Side-chain substitutions in a nanobody against a bacterial aminotransferase

Let's begin with an alanine. It sits on a helix of our target, between an aspartate one turn back and a glutamate one turn ahead, and its small methyl group leaves room for a binder's side chains to gather around it. The target is a class I/II-fold, pyridoxal phosphate-dependent aminotransferase from Alphaproteobacteria, possibly just one domain of it. The binder is a nanobody of 118 residues.

Here is the target: PLIRAFEKIRNHFGMNRTAQVAALAALEDQQYLAQVVDQVRASRATIAGVAKDHGLTALPSATNFVTVDMGGTGDLARAMVAALARRGVFVRMPFVAPQDRCIRVSCGTDADMAVLAEHFGAALEDARGTAQG

And here is the starting nanobody: EVQLQASGGGLVQPGGSLRLSCAASGITGKILSSSWYRQAPGKQREVVATIYSSGFKTYQDSVEGRFTISRDMAKNTVYLQMNSLKPEDTAVYFCNAIIKDGGIQTYWGQGTQVTVSS

The predicted pose of the binder on its target:
């Protein structure tokens, strides 16, 4: 569809140069938005999948973050935040129950997701060790 | 220097299969992830599938169940098995790798054309 839109613009004789530039800019903006939407969707899938791979639950999301239930207490969630931060991965905690035992992981670049996936297991082991008791 | 070489594209009928390969050479760090992207004419490059160092895999919704990403660690090669191909799968396919070697670096391979046509 975008290729056909470019062709229509190119084939309209008499269209002034300003209108042609504006039309091309609008099409490029739509392509960029589609790329961002795809990246966010892929990022959400990665976060949810990594959590599930380690026995955790990701809450349904259509936003630019995924909430992961740590399955324990707020102490576990806080320990996980700290363990991830030591590895260069920043996540947040919701402050209000019942989500105060969860972490919120923001969608990110492919590199961000690769780093998250690489460190998630070790961070979880550290967090579980710290939160014992 | 890290180099990625994508191959295996071609012309195939709808319903057919192709297997893409992405061979990596010159690696001095750890591959954190390998991905396949595709770009159809006039569209943005989009991620199709990713395999992480742990073996965890993700897929774009439109290809899940039809495409399989895998790797041969001895050959440093990542594959994309594409089954039940459709005309909308027609695109140039690119592989990439995200590698930690001190810092985090992203490397891209050349594209390989996949055309699904009667």
């Amino acid at each position: 569809p975008l290729i056909r839109a470019f062709e229509k613009i190119r084939n309209h004789f008499g269209m002034n140069r300003t209108a042609q530039v504006a039309a091309l800019a609008a099409l490029e903006d739509q392509q960029y938005l589609a790329q961002v939407v795809d990246q966010v969707r892929a990022s959400r899938a990665t976060i949810a999948g990594v959590a599930k791979d380690h026995g955790l639950t990701a809450l349904p999301s259509a936003t630019n973050f995924v909430t992961v239930d740590m399955g324990g207490t707020g102490d576990l969630a806080r320990a996980m935040v700290a363990a991830l931060a030591r590895r260069g991965v920043f996540v947040r905690m919701p402050f209000v129950a019942p989500q105060d035992r969860c972490i919120r992981v923001s969608c990110g670049t492919d590199a961000d997701m690769a780093v998250l996936a690489e460190h998630f297991g070790a961070a979880l082991e550290d967090a579980r060790g710290t939160a014992q008791g | 220097e890290v180099q990625l070489q994508a191959s295996g594209g071609g012309l195939v009928q709808p319903g057919g299969s192709l297997r893409l390969s992405c061979a990596a050479s010159g690696i001095t760090g750890k591959i954190l992830s390998s991905s396949w992207y595709r770009q159809a004419p006039g569209k943005q490059r989009e991620v199709v599938a990713t395999i992480y160092s742990s073996g965890f895999k993700t897929y774009q919704d439109s290809v899940e169940g039809r495409f399989t990403i895998s790797r041969d660690m001895a050959k440093n090669t990542v594959y994309l098995q594409m089954n039940s191909l459709k005309p909308e799968d027609t695109a140039v396919y690119f592989c990439n790798a995200i590698i930690k070697d001190g810092g985090i670096q992203t490397y891209w391979g050349q594209g390989t054309q996949v055309t699904v046509s009667s």

Every structure and binding effect I describe is computed, and none has been measured.

Our alanine is the target's Ala114. In the starting model, the nanobody's binding loops meet over it, with Leu32 from CDR1, Tyr52 from CDR2 and Ile98 from CDR3. On one side, target Asp110 accepts a hydrogen bond from the binder's Tyr37. On the other, target Glu118 pairs with the binder's Lys30 and Ser53. CDR2 and the framework also lie along a second helical stretch of the target, from Gln31 to Val50. Each candidate is a substitution in the nanobody, made on the best design so far and compared with it.

1. K100I, in CDR3, is predicted to weaken binding sharply. The binder's Lys100 has no lasting contact with the target, yet with isoleucine there the nanobody cannot be placed reliably. The contacts don't explain this. Perhaps exchanging a flexible, charged side chain for a branched, greasy one alters the loop's shape. We keep lysine.

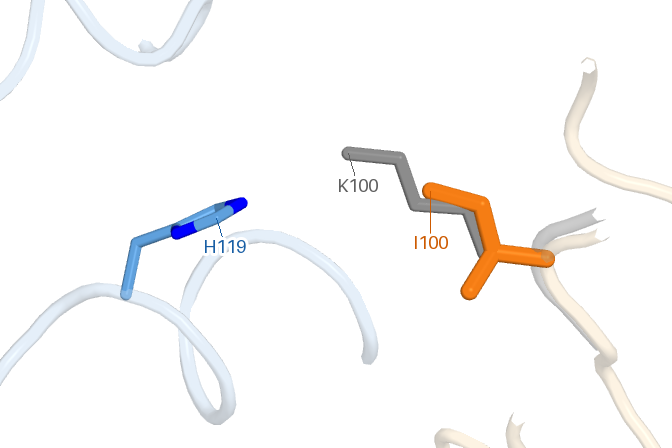
K100I laid onto the earlier design's pose near target His119, with the old side chain in gray, the new one in orange and the target in blue. Dashes in these pictures mark polar contacts in a single prediction; the text follows the consensus of the predictions, so the two can differ.

2. I98M, also in CDR3, brings a large loss of predicted affinity. Isoleucine rests against the target's Asp110, Ala111 and Ala114, whereas the methionine candidate finds no dependable binding position. Both side chains are hydrophobic, so I suspect shape: the longer, unbranched methionine may not fit so close to the helix. Isoleucine stays.

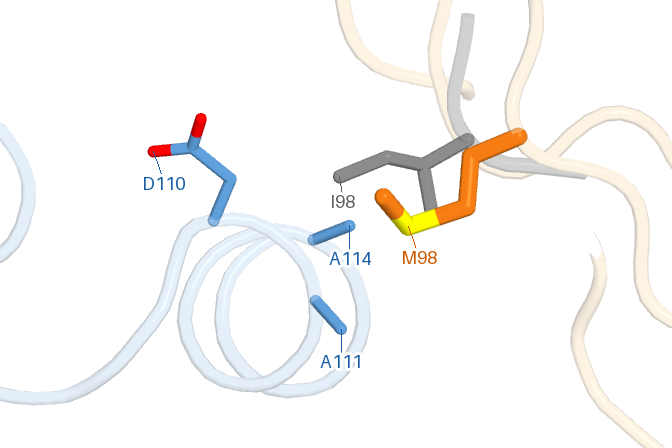
I98M beside target Asp110, Ala111 and Ala114.

3. With T58V in CDR2, the modelled nanobody engages the target better than the best design so far. Threonine touches target Thr46, and valine touches both Thr46 and Ala45. Valine has nearly the same shape as threonine, with a methyl in place of the hydroxyl, which plausibly suits the methyl groups of those target residues. We carry T58V forward.

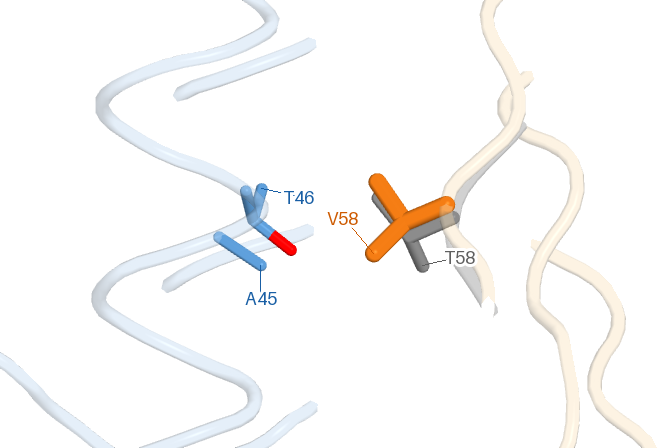
T58V beside target Ala45 and Thr46.

4. The Y52W candidate, changed in CDR2, is likely to bind far less avidly than the best design so far. Tyrosine spans the two helical stretches, hydrogen bonding to target Thr46 while lying against Thr46, Ala114 and Ala117. With tryptophan, no convincing complex emerges. The double ring may be too bulky, and it also lacks tyrosine's hydroxyl. We keep tyrosine.

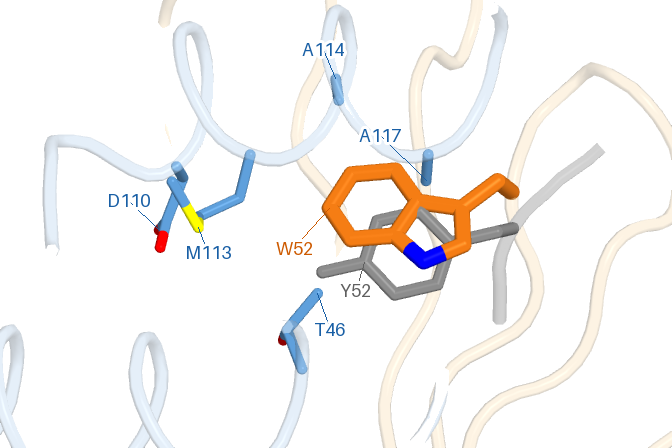
Y52W among target Thr46, Asp110, Met113, Ala114 and Ala117.

5. Relative to the best design so far, V58L weakens the predicted association. Leucine meets target Ala45 and Thr46 as valine does, but framework contacts slip. The binder's Gln44 stops leaning on target Gln31, and its Val47 loses a backbone hydrogen bond to target Asp38. Binder Glu46 also moves away from the like-charged Asp38, which apparently isn't compensation enough. A longer side chain may be propping the framework off the helix. Valine stays.

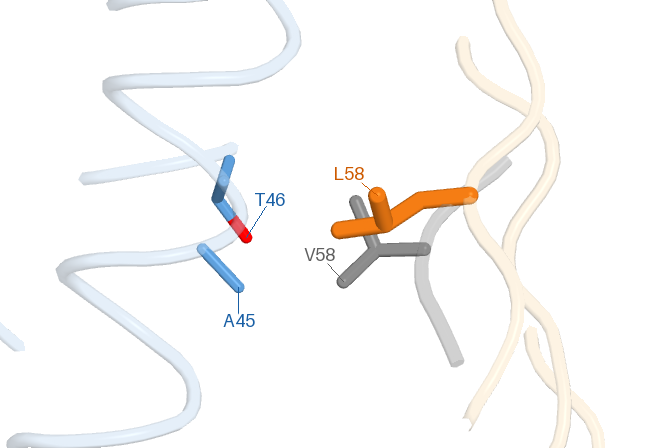
V58L beside target Ala45 and Thr46.

6. For F56V, in CDR2, the computed verdict is roughly neutral for binding. Valine reaches the same target residues as phenylalanine does in the current design, Gly49, Val50 and Asp53, although elsewhere the binder's Ile104 loses its contact with target Val115. This suggests that the patch doesn't require an aromatic ring. With no clear gain, we keep phenylalanine.

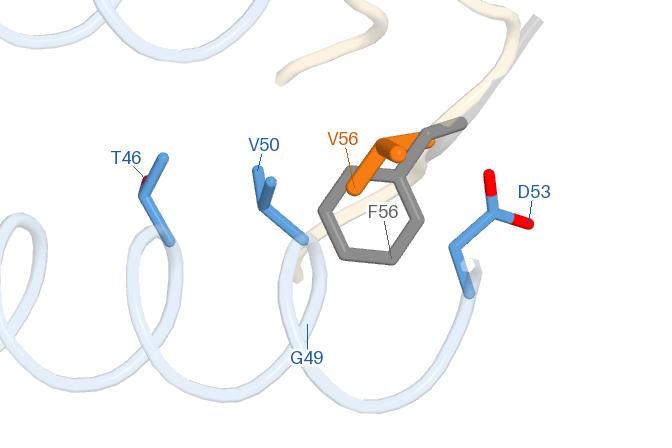
F56V with target Thr46, Gly49, Val50 and Asp53.

7. V58Q greatly weakens predicted binding. Glutamine keeps valine's contacts with target Ala45 and Thr46, and even adds a hydrogen bond to Thr46. As with leucine, though, the binder's Val47 loses its backbone bond to target Asp38, and binder Glu46 draws away. My reading is that this position favors a short, nonpolar side chain, and that a new hydrogen bond need not repay a disturbed fit. We stay with valine.

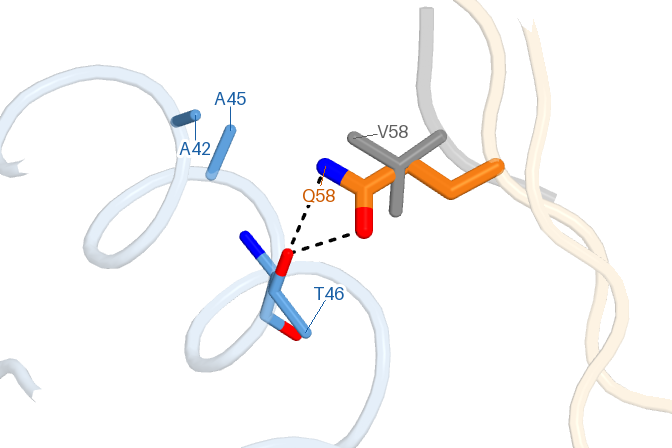
V58Q with target Ala42, Ala45 and Thr46.

8. I98V brings a gain in predicted affinity. Valine is one carbon smaller and still covers target Asp110, Ala111 and Ala114. The differences appear in the framework. The binder's Val47 gains a backbone hydrogen bond to target Arg41 and a contact with Ala42, while its Gln44 trades packing against target Gln31 for Ala34. A shorter side chain may let the whole nanobody settle closer, which would also fit the methionine result. We carry I98V forward alongside T58V.

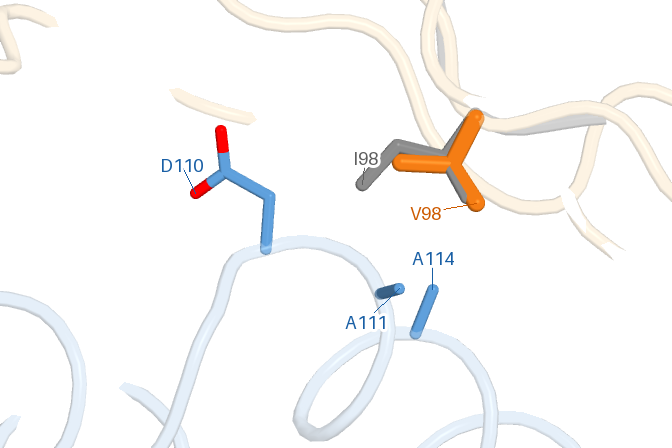
I98V beside target Asp110, Ala111 and Ala114.

9. With I104L in CDR3, the target is expected to be engaged about as well as by the best design so far. Isoleucine only grazes target Ala111 and Val115, while leucine sits more fully against Val115. That firmer touch seems to count for little, and we keep isoleucine.

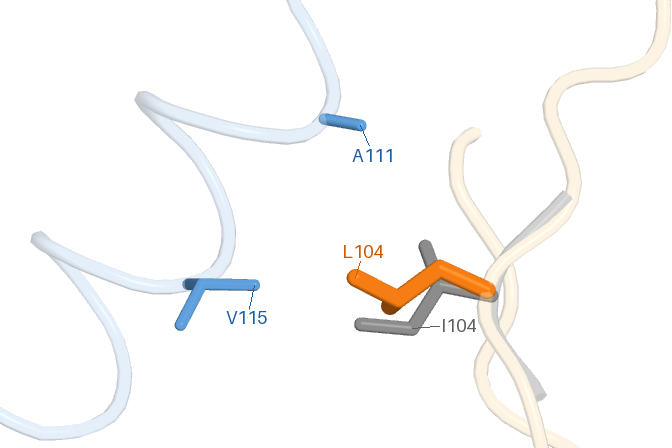
I104L near target Ala111 and Val115.

10. The N96K candidate, changed in CDR3, is predicted to bind much less avidly than the best design so far. Asparagine hydrogen bonds to target Asp110. Lysine lies against that aspartate and forms a salt bridge, which sounds attractive, but the binder's Val47 loses its backbone bond to target Arg41. Lysine may be too long here, or stripping water from its charge may cost more than the pairing returns. Asparagine stays.

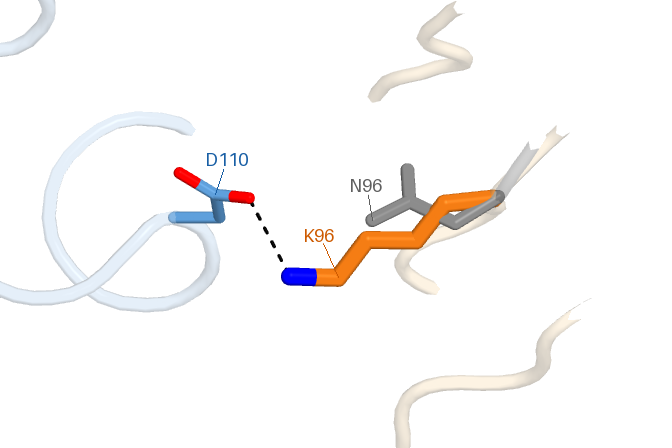
N96K beside target Asp110.

11. Compared with the best design so far, F56Y greatly weakens the modelled association. Both rings touch target Gly49, Val50 and Asp53, so the contacts leave this unexplained. The only chemical difference is a hydroxyl, which might be poorly accommodated on this partly nonpolar patch. We set tyrosine aside.

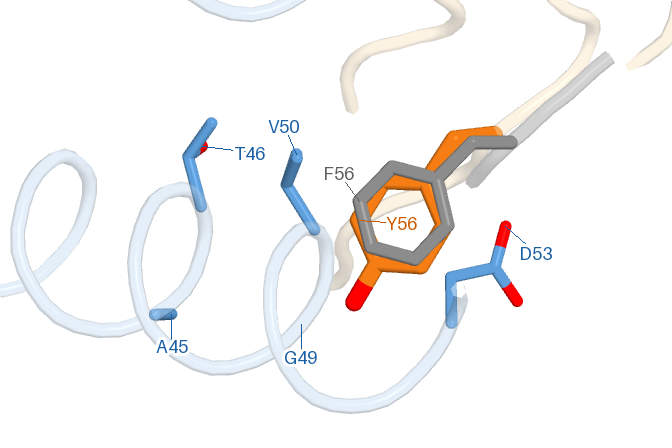
F56Y with target Ala45, Thr46, Gly49, Val50 and Asp53.

12. For L32I, in CDR1, the computed verdict is strongly destabilizing for binding. Leucine lies across target Ala114 and Glu118, while isoleucine retains only Ala114. These side chains are isomers, so moving the branch toward the backbone probably costs reach or crowds the loop. We keep leucine.

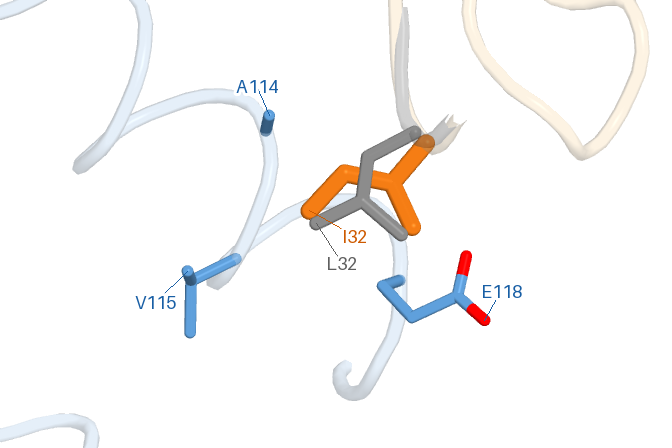
L32I near target Ala114, Val115 and Glu118.

13. Y52S is predicted to weaken binding severely. Serine has a hydroxyl, but lacks the ring that carries tyrosine's hydroxyl out to target Thr46 and covers Ala114 and Ala117. The model yields no trustworthy arrangement of the pair. Since both a larger and a smaller residue fare badly, tyrosine's particular size and reach seem to matter, and it stays.

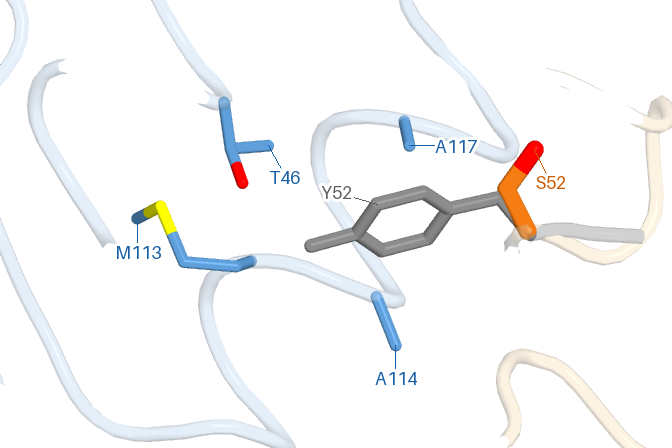
Y52S laid onto the earlier design's pose, with target Thr46, Met113, Ala114 and Ala117.

14. F56I leaves predicted affinity about level. Isoleucine keeps phenylalanine's contacts with target Val50 and Asp53 but gives up Gly49. Like valine, it appears to be an adequate nonpolar replacement with no advantage, so we don't adopt it.

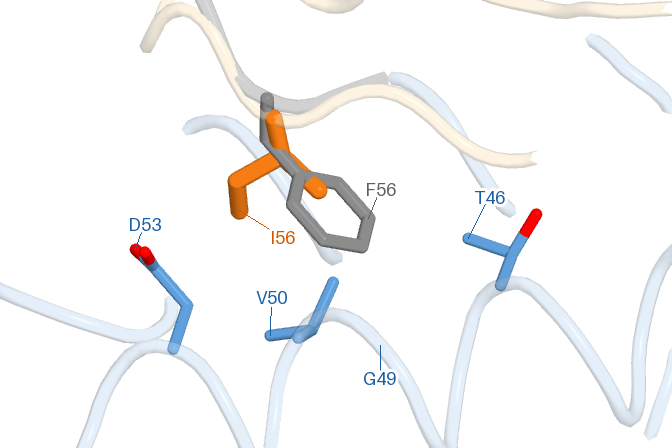
F56I with target Thr46, Gly49, Val50 and Asp53.

15. With F56L in place, the nanobody is predicted to engage the target better than the best design so far. Leucine keeps target Gly49 and Val50 and no longer touches Asp53, which phenylalanine, tyrosine, valine and isoleucine all do. It may be covering the nonpolar patch while leaving that carboxylate free to meet water. We carry F56L forward.

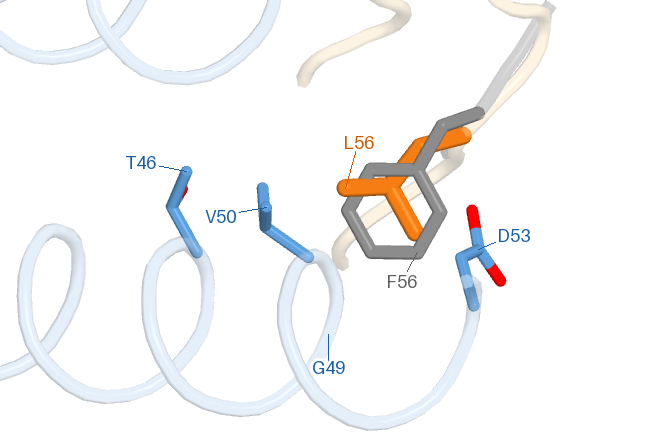
F56L with target Thr46, Gly49, Val50 and Asp53.

That makes F56L+T58V+I98V the best design overall. Its predicted binding is far better than that of the starting nanobody, and its interface is modelled with confidence.

Here is its sequence: EVQLQASGGGLVQPGGSLRLSCAASGITGKILSSSWYRQAPGKQREVVATIYSSGLKVYQDSVEGRFTISRDMAKNTVYLQMNSLKPEDTAVYFCNAVIKDGGIQTYWGQGTQVTVSS

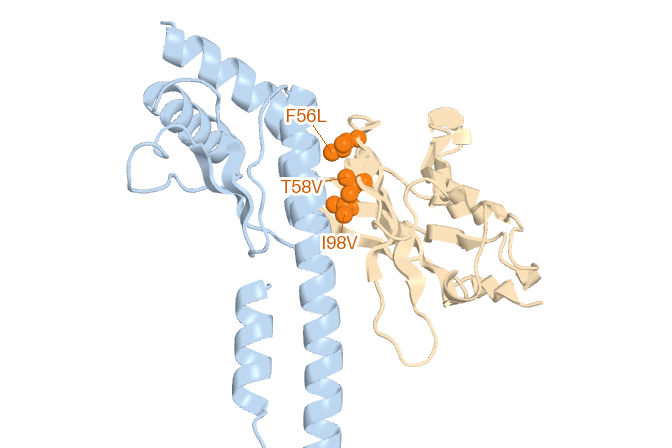
The whole final complex, with the target in pale blue, the binder in pale orange and the side chains of F56L+T58V+I98V as orange spheres.

So what does this target want from a binder? Around its Ala114, the predictions favor closely fitted binder side chains: leucine at 32, a compact valine at 98, and tyrosine at 52 reaching across to target Thr46. Along the other helix they favor modest aliphatic residues, with leucine at 56 over target Gly49 and Val50, and valine at 58 against target Ala45. Binder position 104 accepts isoleucine or leucine.

The favored design also keeps polar partners around that core. The binder's Tyr37 and Asn96 bond to target Asp110, its Lys30 and Ser53 pair with target Glu118, and its Val47 backbone bonds to target Asp38 and Arg41.

In the binder, the predictions argue against longer side chains at 58 and 98, tryptophan or serine at 52, tyrosine at 56, lysine at 96, and isoleucine at 32 or at 100, even though Lys100 makes no steady contact. Above all, they favor small adjustments of nonpolar shape that keep the framework seated on the target.